Tuning a nanobody against a ribonuclease P protein

A phenylalanine on a helix marked this binding site, with a hydrophobic stretch of sheet beside it and lysines and arginines around the edge. The target was the protein component of ribonuclease P from Flavobacteriales, and the binder was a nanobody. All structures and binding changes described here were computed by a prediction model, not measured.

Target sequence: MSATFGKDEKLKSRKAIERLFTDSRSYSVYPLRIVYRVSEQEKNQFAVSVSKKRFKLAVDRNKMKRRIREAYRLNKTLLDNSPLRYEMMVIYLSKDKNSFLEIEKAMQVILKKLVSVSNAH

Starting nanobody: EVQLVESGGGLVQPGGSLRLSCAASGFTFSLASMSWVRQAPGKGLEWIGRIDDDGDKDYNPSLKSLVTISRDNSKNTLYLQMNSLRAEDTATYYCARSIDVDVDGYESEIIWGQGTTVTVSS

Co-folded model of the target and the binder:
Amino acid sequence: MSATFGKDEKLKSRKAIERLFTDSRSYSVYPLRIVYRVSEQEKNQFAVSVSKKRFKLAVDRNKMKRRIREAYRLNKTLLDNSPLRYEMMVIYLSKDKNSFLEIEKAMQVILKKLVSVSNAH
Amino acid sequence: EVQLVESGGGLVQPGGSLRLSCAASGFTFSLASMSWVRQAPGKGLEWIGRIDDDGDKDYNPSLKSLVTISRDNSKNTLYLQMNSLRAEDTATYYCARSIDVDVDGYESEIIWGQGTTVTVSS
């Protein structure tokens, strides 16, 4: 057992990212916003964005991306409660370096809400 | 397909005001960064400003006092208000959409509208 985040789970193709900006839904749980759509593949794919608007230094942006990826990696099994798979991008909304615990709490709420919204009919 | 259609151009007298519109379709407008750019006859492109998905704005310092950018996400429309127009403001005005994400290996494609022409003349 391990909480892994493999290459096939990363959302990185140009077309996949642009689909999120063409046909998607979003909601926020501060300091995170998720943009997502139901995947046509049998797998979840995840990307993180931390813009220069939030941090001018790349080292700071990469630090926050790493925290958000780790929070996802440790909690992505919450998505096993959904019959659907998703293409997702999580966008960091804060100009502060929120702690891992704060980011993980928000990530857990995000993922539980995603399952809940997908199960409602 | 992604489309941006500018409108509201035309002939205006010096000192006048004009509001341009950019109607967007084919993408989730509320998530995009939107920009205005102009090109005077025989000149290069001049950036006017940008409005982000959260409403945060940034302007070309030389135009800041003359223009206001706004958006209405319920109408998928970007606006440019221009005041105190001068002959040198004669140009074709374009709106543009960009995706502001920081993903390894991703290079945002800027999508441009067709432009609308503003002529400031007596």
């Amino acid at each position: 057992m391990s909480a892994t985040f493999g290459k096939d789970e990363k959302l990185k193709s140009r077309k996949a990212i642009e689909r999120l900006f063409t046909d998607s839904r979003s909601y926020s749980v501060y300091p995170l916003r998720i943009v997502y759509r139901v995947s046509e593949q049998e797998k979840n794919q995840f990307a993180v964005s931390v813009s220069k608007k939030r941090f001018k230094l790349a080292v700071d942006r990469n630090k926050m991306k790493r925290r958000i990826r780790e929070a996802y990696r440790l909690n992505k099994t919450l998505l096993d409660n959904s019959p659907l798979r998703y293409e997702m991008m999580v966008i960091y909304l804060s100009k502060d370096k929120n702690s891992f615990l704060e980011i993980e709490k928000a990530m857990q709420v995000i993922l539980k809400k995603l399952v809940s919204v997908s199960n409602a009919h | 397909e992604v489309q941006l259609v500018e409108s509201g151009g035309g002939l205006v007298q010096p000192g006048g005001s004009l509001r341009l519109s950019c109607a967007a379709s084919g993408f989730t407008f509320s998530l995009a960064s939107m920009s205005w750019v102009r090109q005077a006859p025989g000149k290069g492109l001049e950036w006017i400003g940008r409005i982000d998905d959260d409403g945060d704005k940034d302007y070309n310092p030389s135009l800041k006092s003359l223009v206001t950018i706004s958006r209405d996400n319920s109408k998928n429309t970007l606006y440019l208000q221009m005041n105190s127009l001068r002959a040198e403001d004669t140009a074709t005005y374009y709106c543009a959409r960009s995706i502001d994400v920081d993903v390894d290996g991703y290079e945002s494609e800027i999508i441009w509208g067709q432009g609308t022409t503003v002529t400031v003349s007596s």

Numbering runs sequentially along each chain and follows no antibody scheme. At the start, the binder's L31, I99 and V101 gathered around that phenylalanine, the target's F21. Of the three binding loops, CDR1 hydrogen-bonded to the F21 backbone, CDR2 faced the target's R33, K53 and R54 with aspartates, and CDR3 stretched from the target's R14 to its R61 and K65.

1. The first mutant carried T28I in CDR1, where the threonine had made a backbone-to-backbone hydrogen bond with the target's F21. It scored above the start and became the best design so far. Isoleucine kept the bond and also lay against target residues F21, T22, D23 and S24. Replacing a hydroxyl with more hydrocarbon probably let the side chain cover this end of the helix.

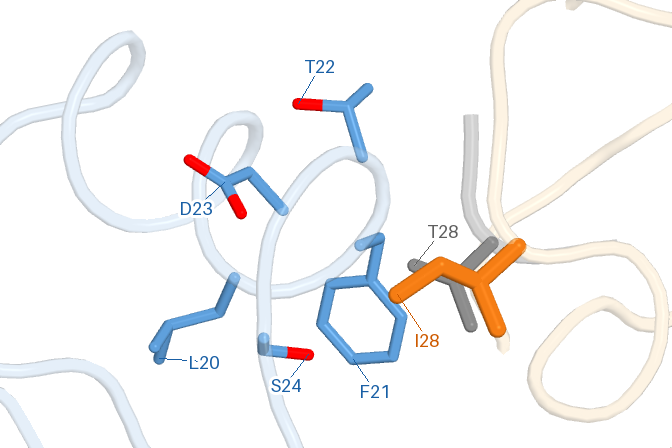
T28I beside target residues F21 to S24, with the old side chain in gray, the new one in orange and the target's residues in blue. Each close-up shows one of several predicted models, with close polar atoms joined by dashes; some don't hold up in repeat predictions, and the text doesn't count them.

2. D102V replaced a CDR3 aspartate that had formed salt bridges with the target's R61 and K65, plus backbone hydrogen bonds to S49 and K65. The substitution was predicted to be damaging. Valine retained only the bond to S49, and the binder's neighboring valines lost some packing. A neutral side chain could not pair with the two basic residues, which likely explained the drop.

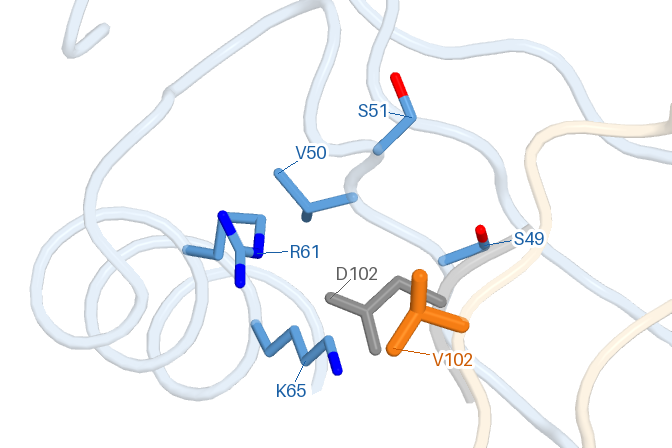
D102V with the target's S49, R61 and K65.

3. I28P changed the isoleucine that bonded to the target's F21 backbone and covered F21 through S24. This mutant ranked far lower, and the model could not place it reliably on the target. Proline has no amide hydrogen and restricts the backbone, so it may have broken the bond or bent CDR1.

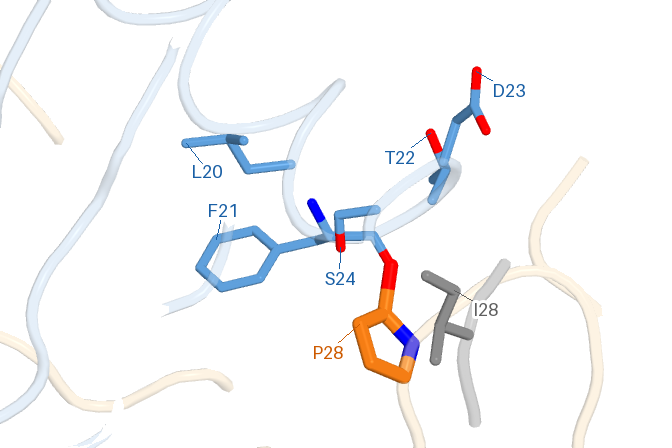
I28P with target residues L20 to S24.

4. D53N/D102S/V103L altered the binder's salt bridges from D53 to the target's R33 and from D102 to its R61 and K65, along with the packing of V103 against its I17 and M89. The mutant scored far below the best design so far and gave no dependable complex. Losing two negative charges at a basic site was a plausible cause, though the three effects could not be separated.

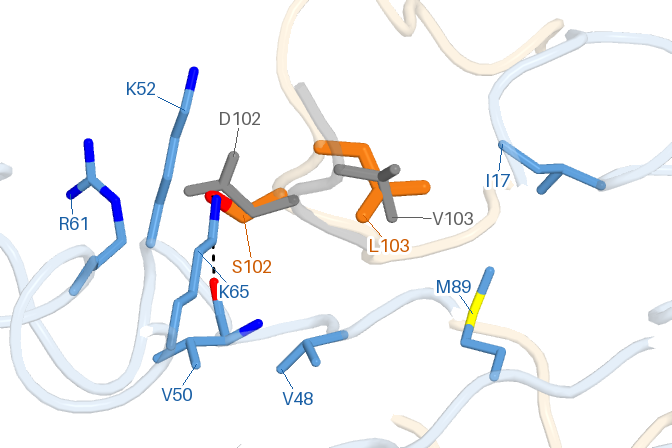
D102S and V103L with the target's I17, R61, K65 and M89.

5. I28M put a flexible, unbranched chain where isoleucine had rested on the target's F21 through S24. It ranked lower. Methionine preserved the backbone bond but packed against F21 alone, suggesting that shape mattered here as well as hydrophobicity.

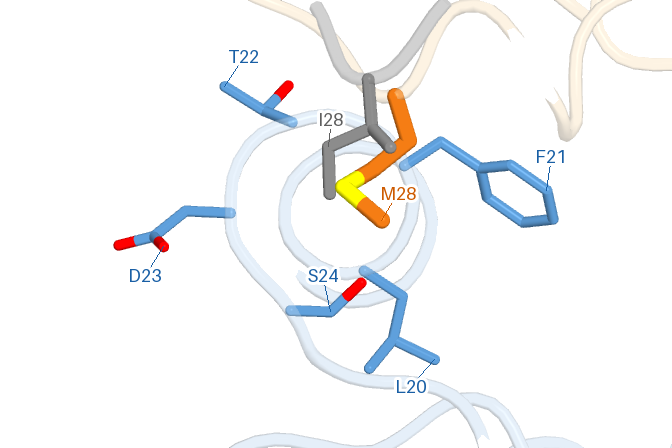
I28M beside target residues L20 to S24.

6. G26N/I28M/I99F combined that methionine with changes at G26, which had grazed the target's T22, and I99, which had leaned on its F21. The set was predicted to be tolerated, ranking about level, and was not carried forward. F99 still met F21, M28 now reached T22 and S24 too, and the binder's D100 gained a hydrogen bond to the target's S51. The added substitutions may have offset the cost of methionine, but neither was tested alone.

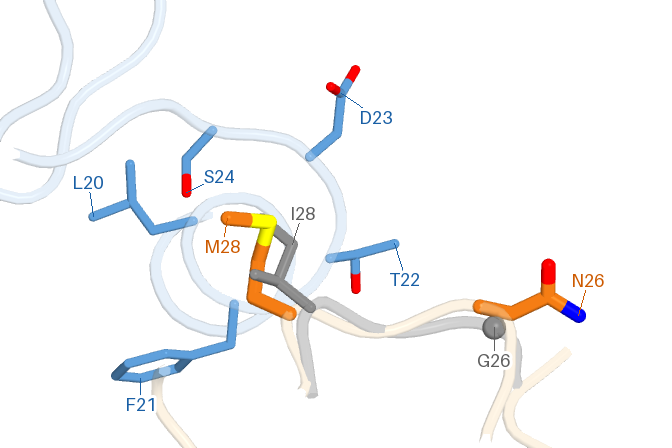
I28M and G26N with target residues L20 to S24.

7. R97N/D100Y/V101G reworked CDR3. On the target, R97 had paired with E18, D100 had brushed S51 and K53, and V101 had nestled against F21, S49 and M89. The mutant ranked far lower, with no convincing bound arrangement. The missing charge, the bulky tyrosine or the exchange of a packed valine for flexible glycine could each have contributed.

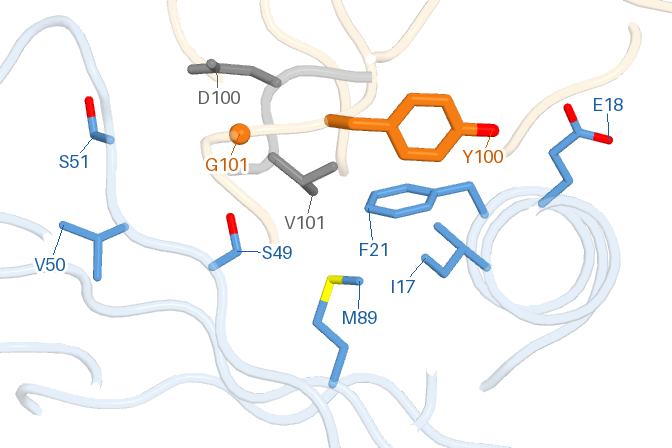
D100Y and V101G with the target's F21, S49, S51 and M89.

8. S108P replaced a CDR3 serine that had only skimmed the target's E18. It was predicted to be advantageous and joined T28I in the best design so far. Proline made no consistent target contact, so direct interactions did not explain the gain. It may have stiffened the loop in a useful shape. Elsewhere, the binder's V103 and F27 gained packing against the target's S49 and T22, respectively.

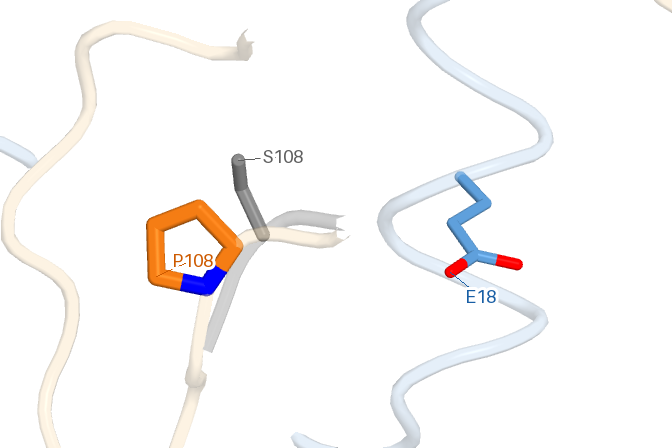
S108P near the target's E18.

9. D52Y exchanged a CDR2 aspartate that had formed a salt bridge with the target's K53. The mutant scored about the same and was not kept. Tyrosine packed against K53 instead, as aromatic rings often do with lysine. That contact may have compensated, and the binder's D54 and D56 still supplied opposite charges.

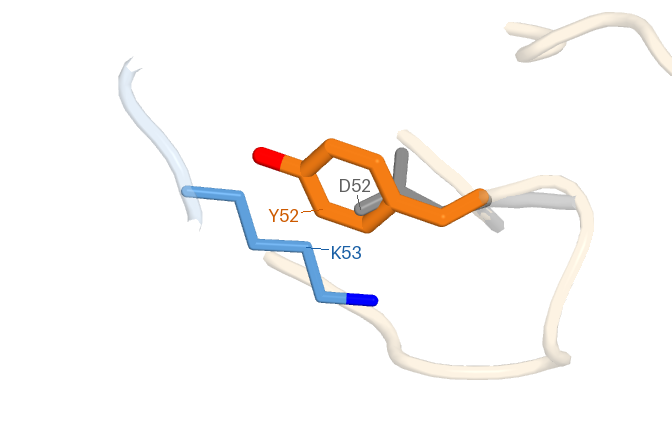
D52Y beside the target's K53.

10. V103H changed a valine that had sat against the target's S49 and M89. It scored below the best design so far. Histidine met the target's A47 and hydrogen-bonded to its L11 backbone, giving up the earlier contacts. The polar ring was probably a poorer match for this largely hydrophobic spot, despite the new bond.

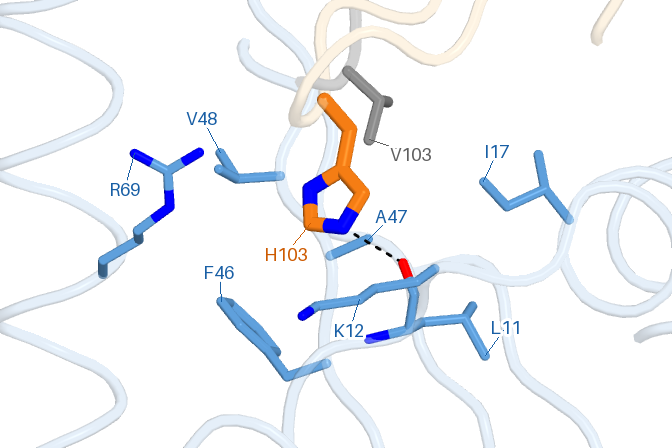
V103H with the target's L11, I17 and A47.

11. I28T/I99L/E109I changed two isoleucines that touched the target's F21, and a glutamate that paired with its R14 while lying near the like-charged E18. The combination was predicted to be severely damaging, and no trustworthy placement emerged. Restoring threonine undid an earlier gain, but the share due to the other substitutions was unknown.

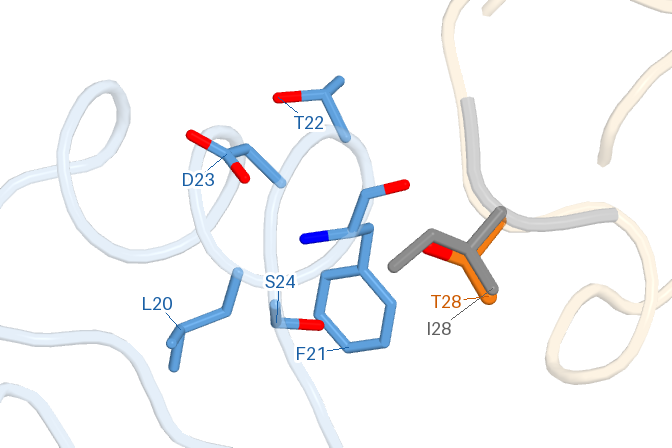
I28T with target residues L20 to S24, shown with the mutant laid onto the earlier design's pose.

12. In I28T/V103I/D104P, the old residues had contacted three parts of the target: I28 covered F21, T22 and S24, V103 met S49 and M89, and D104 formed salt bridges with K65 and R69. The mutant ranked lower. Threonine hydrogen-bonded to the F21 backbone without packing, I103 touched the target's I17 and M89, and proline found no steady partner. Lost CDR1 packing and lost charge pairing were both plausible costs.

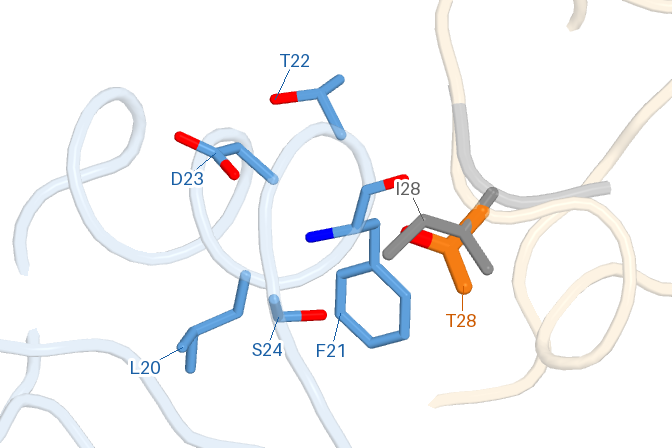
I28T beside target residues L20 to S24.

13. I28Y/V101I/D104E enlarged three side chains: I28 beside the target's F21, T22 and S24, V101 against its F21 and S49, and D104 at its K65 and R69. This mutant scored below the best design so far. Tyrosine extended to the target's R25 and S26 and I101 added M89, but E104 only grazed R69. The binder's D53 and E109 also lost their salt bridges to the target's R33 and R14. The extra packing apparently did not make up for the weaker charge pairing.

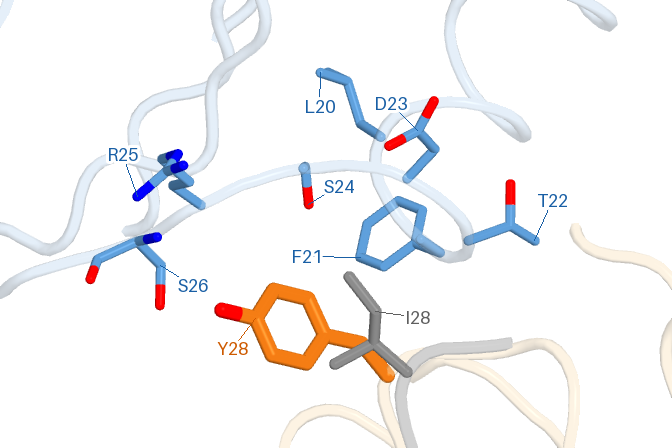
I28Y with target residues L20 to S26.

14. V101F introduced an aromatic ring where valine had fitted against the target's F21 and S49. It ranked far lower. The ring lay against the target's V50, S51 and I91 instead, and the binder's D53 switched from the target's R33 to R54. Phenylalanine seemed too large for the original space, shifting contacts as far away as CDR2.

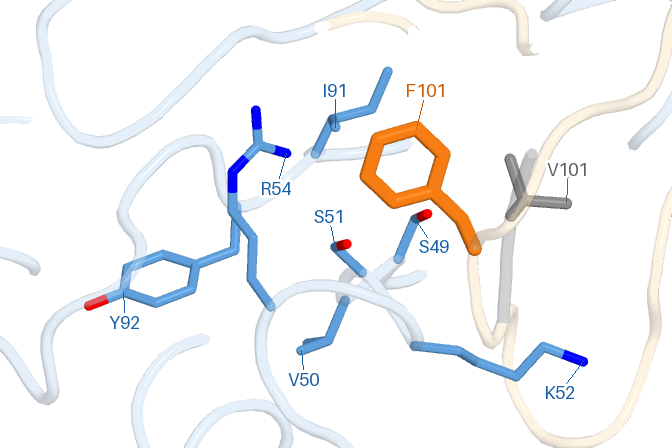
V101F with the target's S49, V50, S51 and I91.

15. D102K reversed the charge of the aspartate paired with the target's R61 and K65. It was predicted to be damaging. Lysine made only glancing contact with the target's V48, S49 and K65, and the salt bridges and backbone bonds disappeared. Together with D102V, this pointed to a preference for negative charge here.

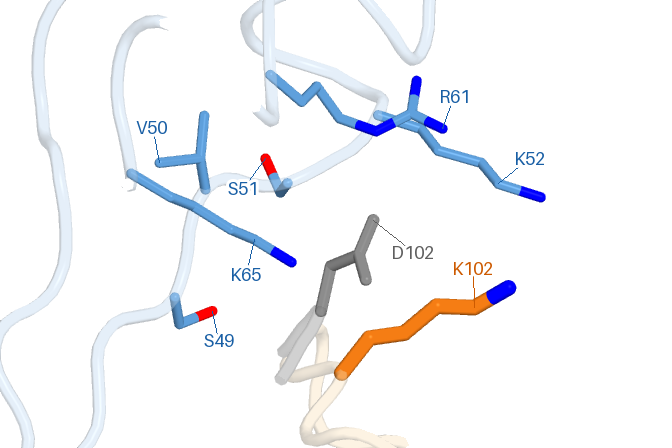
D102K with the target's S49, R61 and K65.

16. E109Q neutralized the glutamate lying near the target's R14 and E18. It was predicted to be tolerated, and the best design so far stayed unchanged. Glutamine had no lasting target contact. Losing the attraction to R14 may have been balanced by relief from the repulsion of E18.

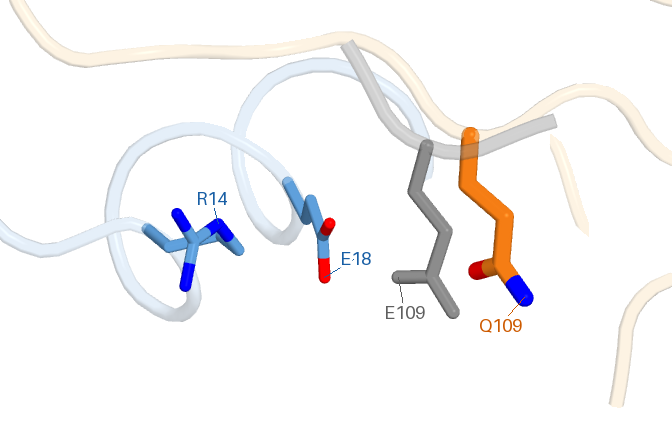
E109Q with the target's R14 and E18.

17. F27Y/D56Q/Y106N changed every binding loop. On the target, F27 had touched T22, D56 had formed a salt bridge with K53, and Y106 had rested on R14 and I17. The mutant ranked higher and was kept. Y27 stayed on T22, Q56 had no steady contact, and N106 packed against the target's K12 and I17 while hydrogen-bonding to the K12 backbone. The binder's G105 gained a backbone bond to the target's R14, and its D53 picked up the target's K53. The smaller asparagine may have let CDR3 settle closer, but no mutant isolated its effect.

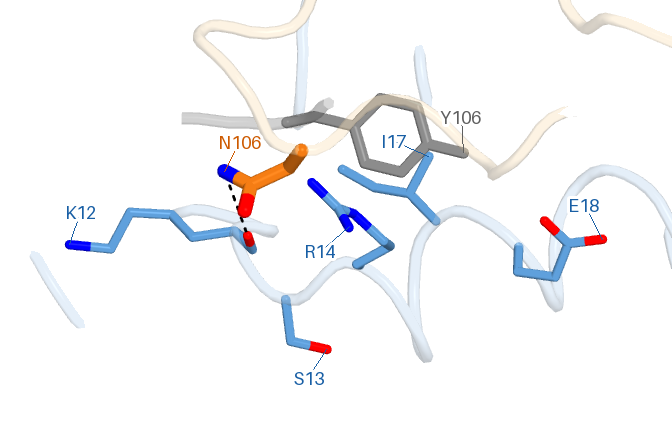
Y106N with the target's K12, R14 and I17.

That last mutant was the best overall, carrying F27Y/T28I/D56Q/Y106N/S108P relative to the start. It ranked far higher than the starting nanobody, and its interface was predicted with moderate confidence.

Final nanobody: EVQLVESGGGLVQPGGSLRLSCAASGYIFSLASMSWVRQAPGKGLEWIGRIDDDGQKDYNPSLKSLVTISRDNSKNTLYLQMNSLRAEDTATYYCARSIDVDVDGNEPEIIWGQGTTVTVSS

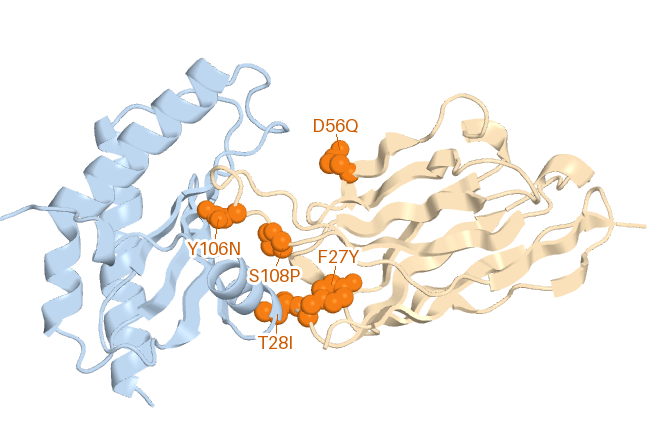
The whole final complex, with the target in pale blue, the binder in pale orange and the side chains that differ from the start as orange spheres.

The predictions favored a binder with a closely fitted hydrophobic center. In the final model, the binder's I28, L31 and I99 surrounded the target's F21, while V101 and V103 covered the target's S49 and M89. Binder position 28 did best with isoleucine, which combined branched hydrophobic packing with a backbone hydrogen bond, and nothing tried at 101 or 103 improved on compact valine.

Around that center, the predictions favored acidic side chains facing the target's basic residues. The evidence was clearest for the binder's D102, opposite the target's R61 and K65. Support for the binder's D53 and D104, and for its R97 opposite the target's E18, came only from contacts and combined substitutions, while the charges at binder positions 52 and 109 were individually dispensable. Proline was favored at 108, and asparagine at 106 as part of a set.

The binder changes to avoid, by these predictions, were proline, methionine or threonine at 28, a bulky ring at 101, histidine at 103, and loss or reversal of the negative charge at 102.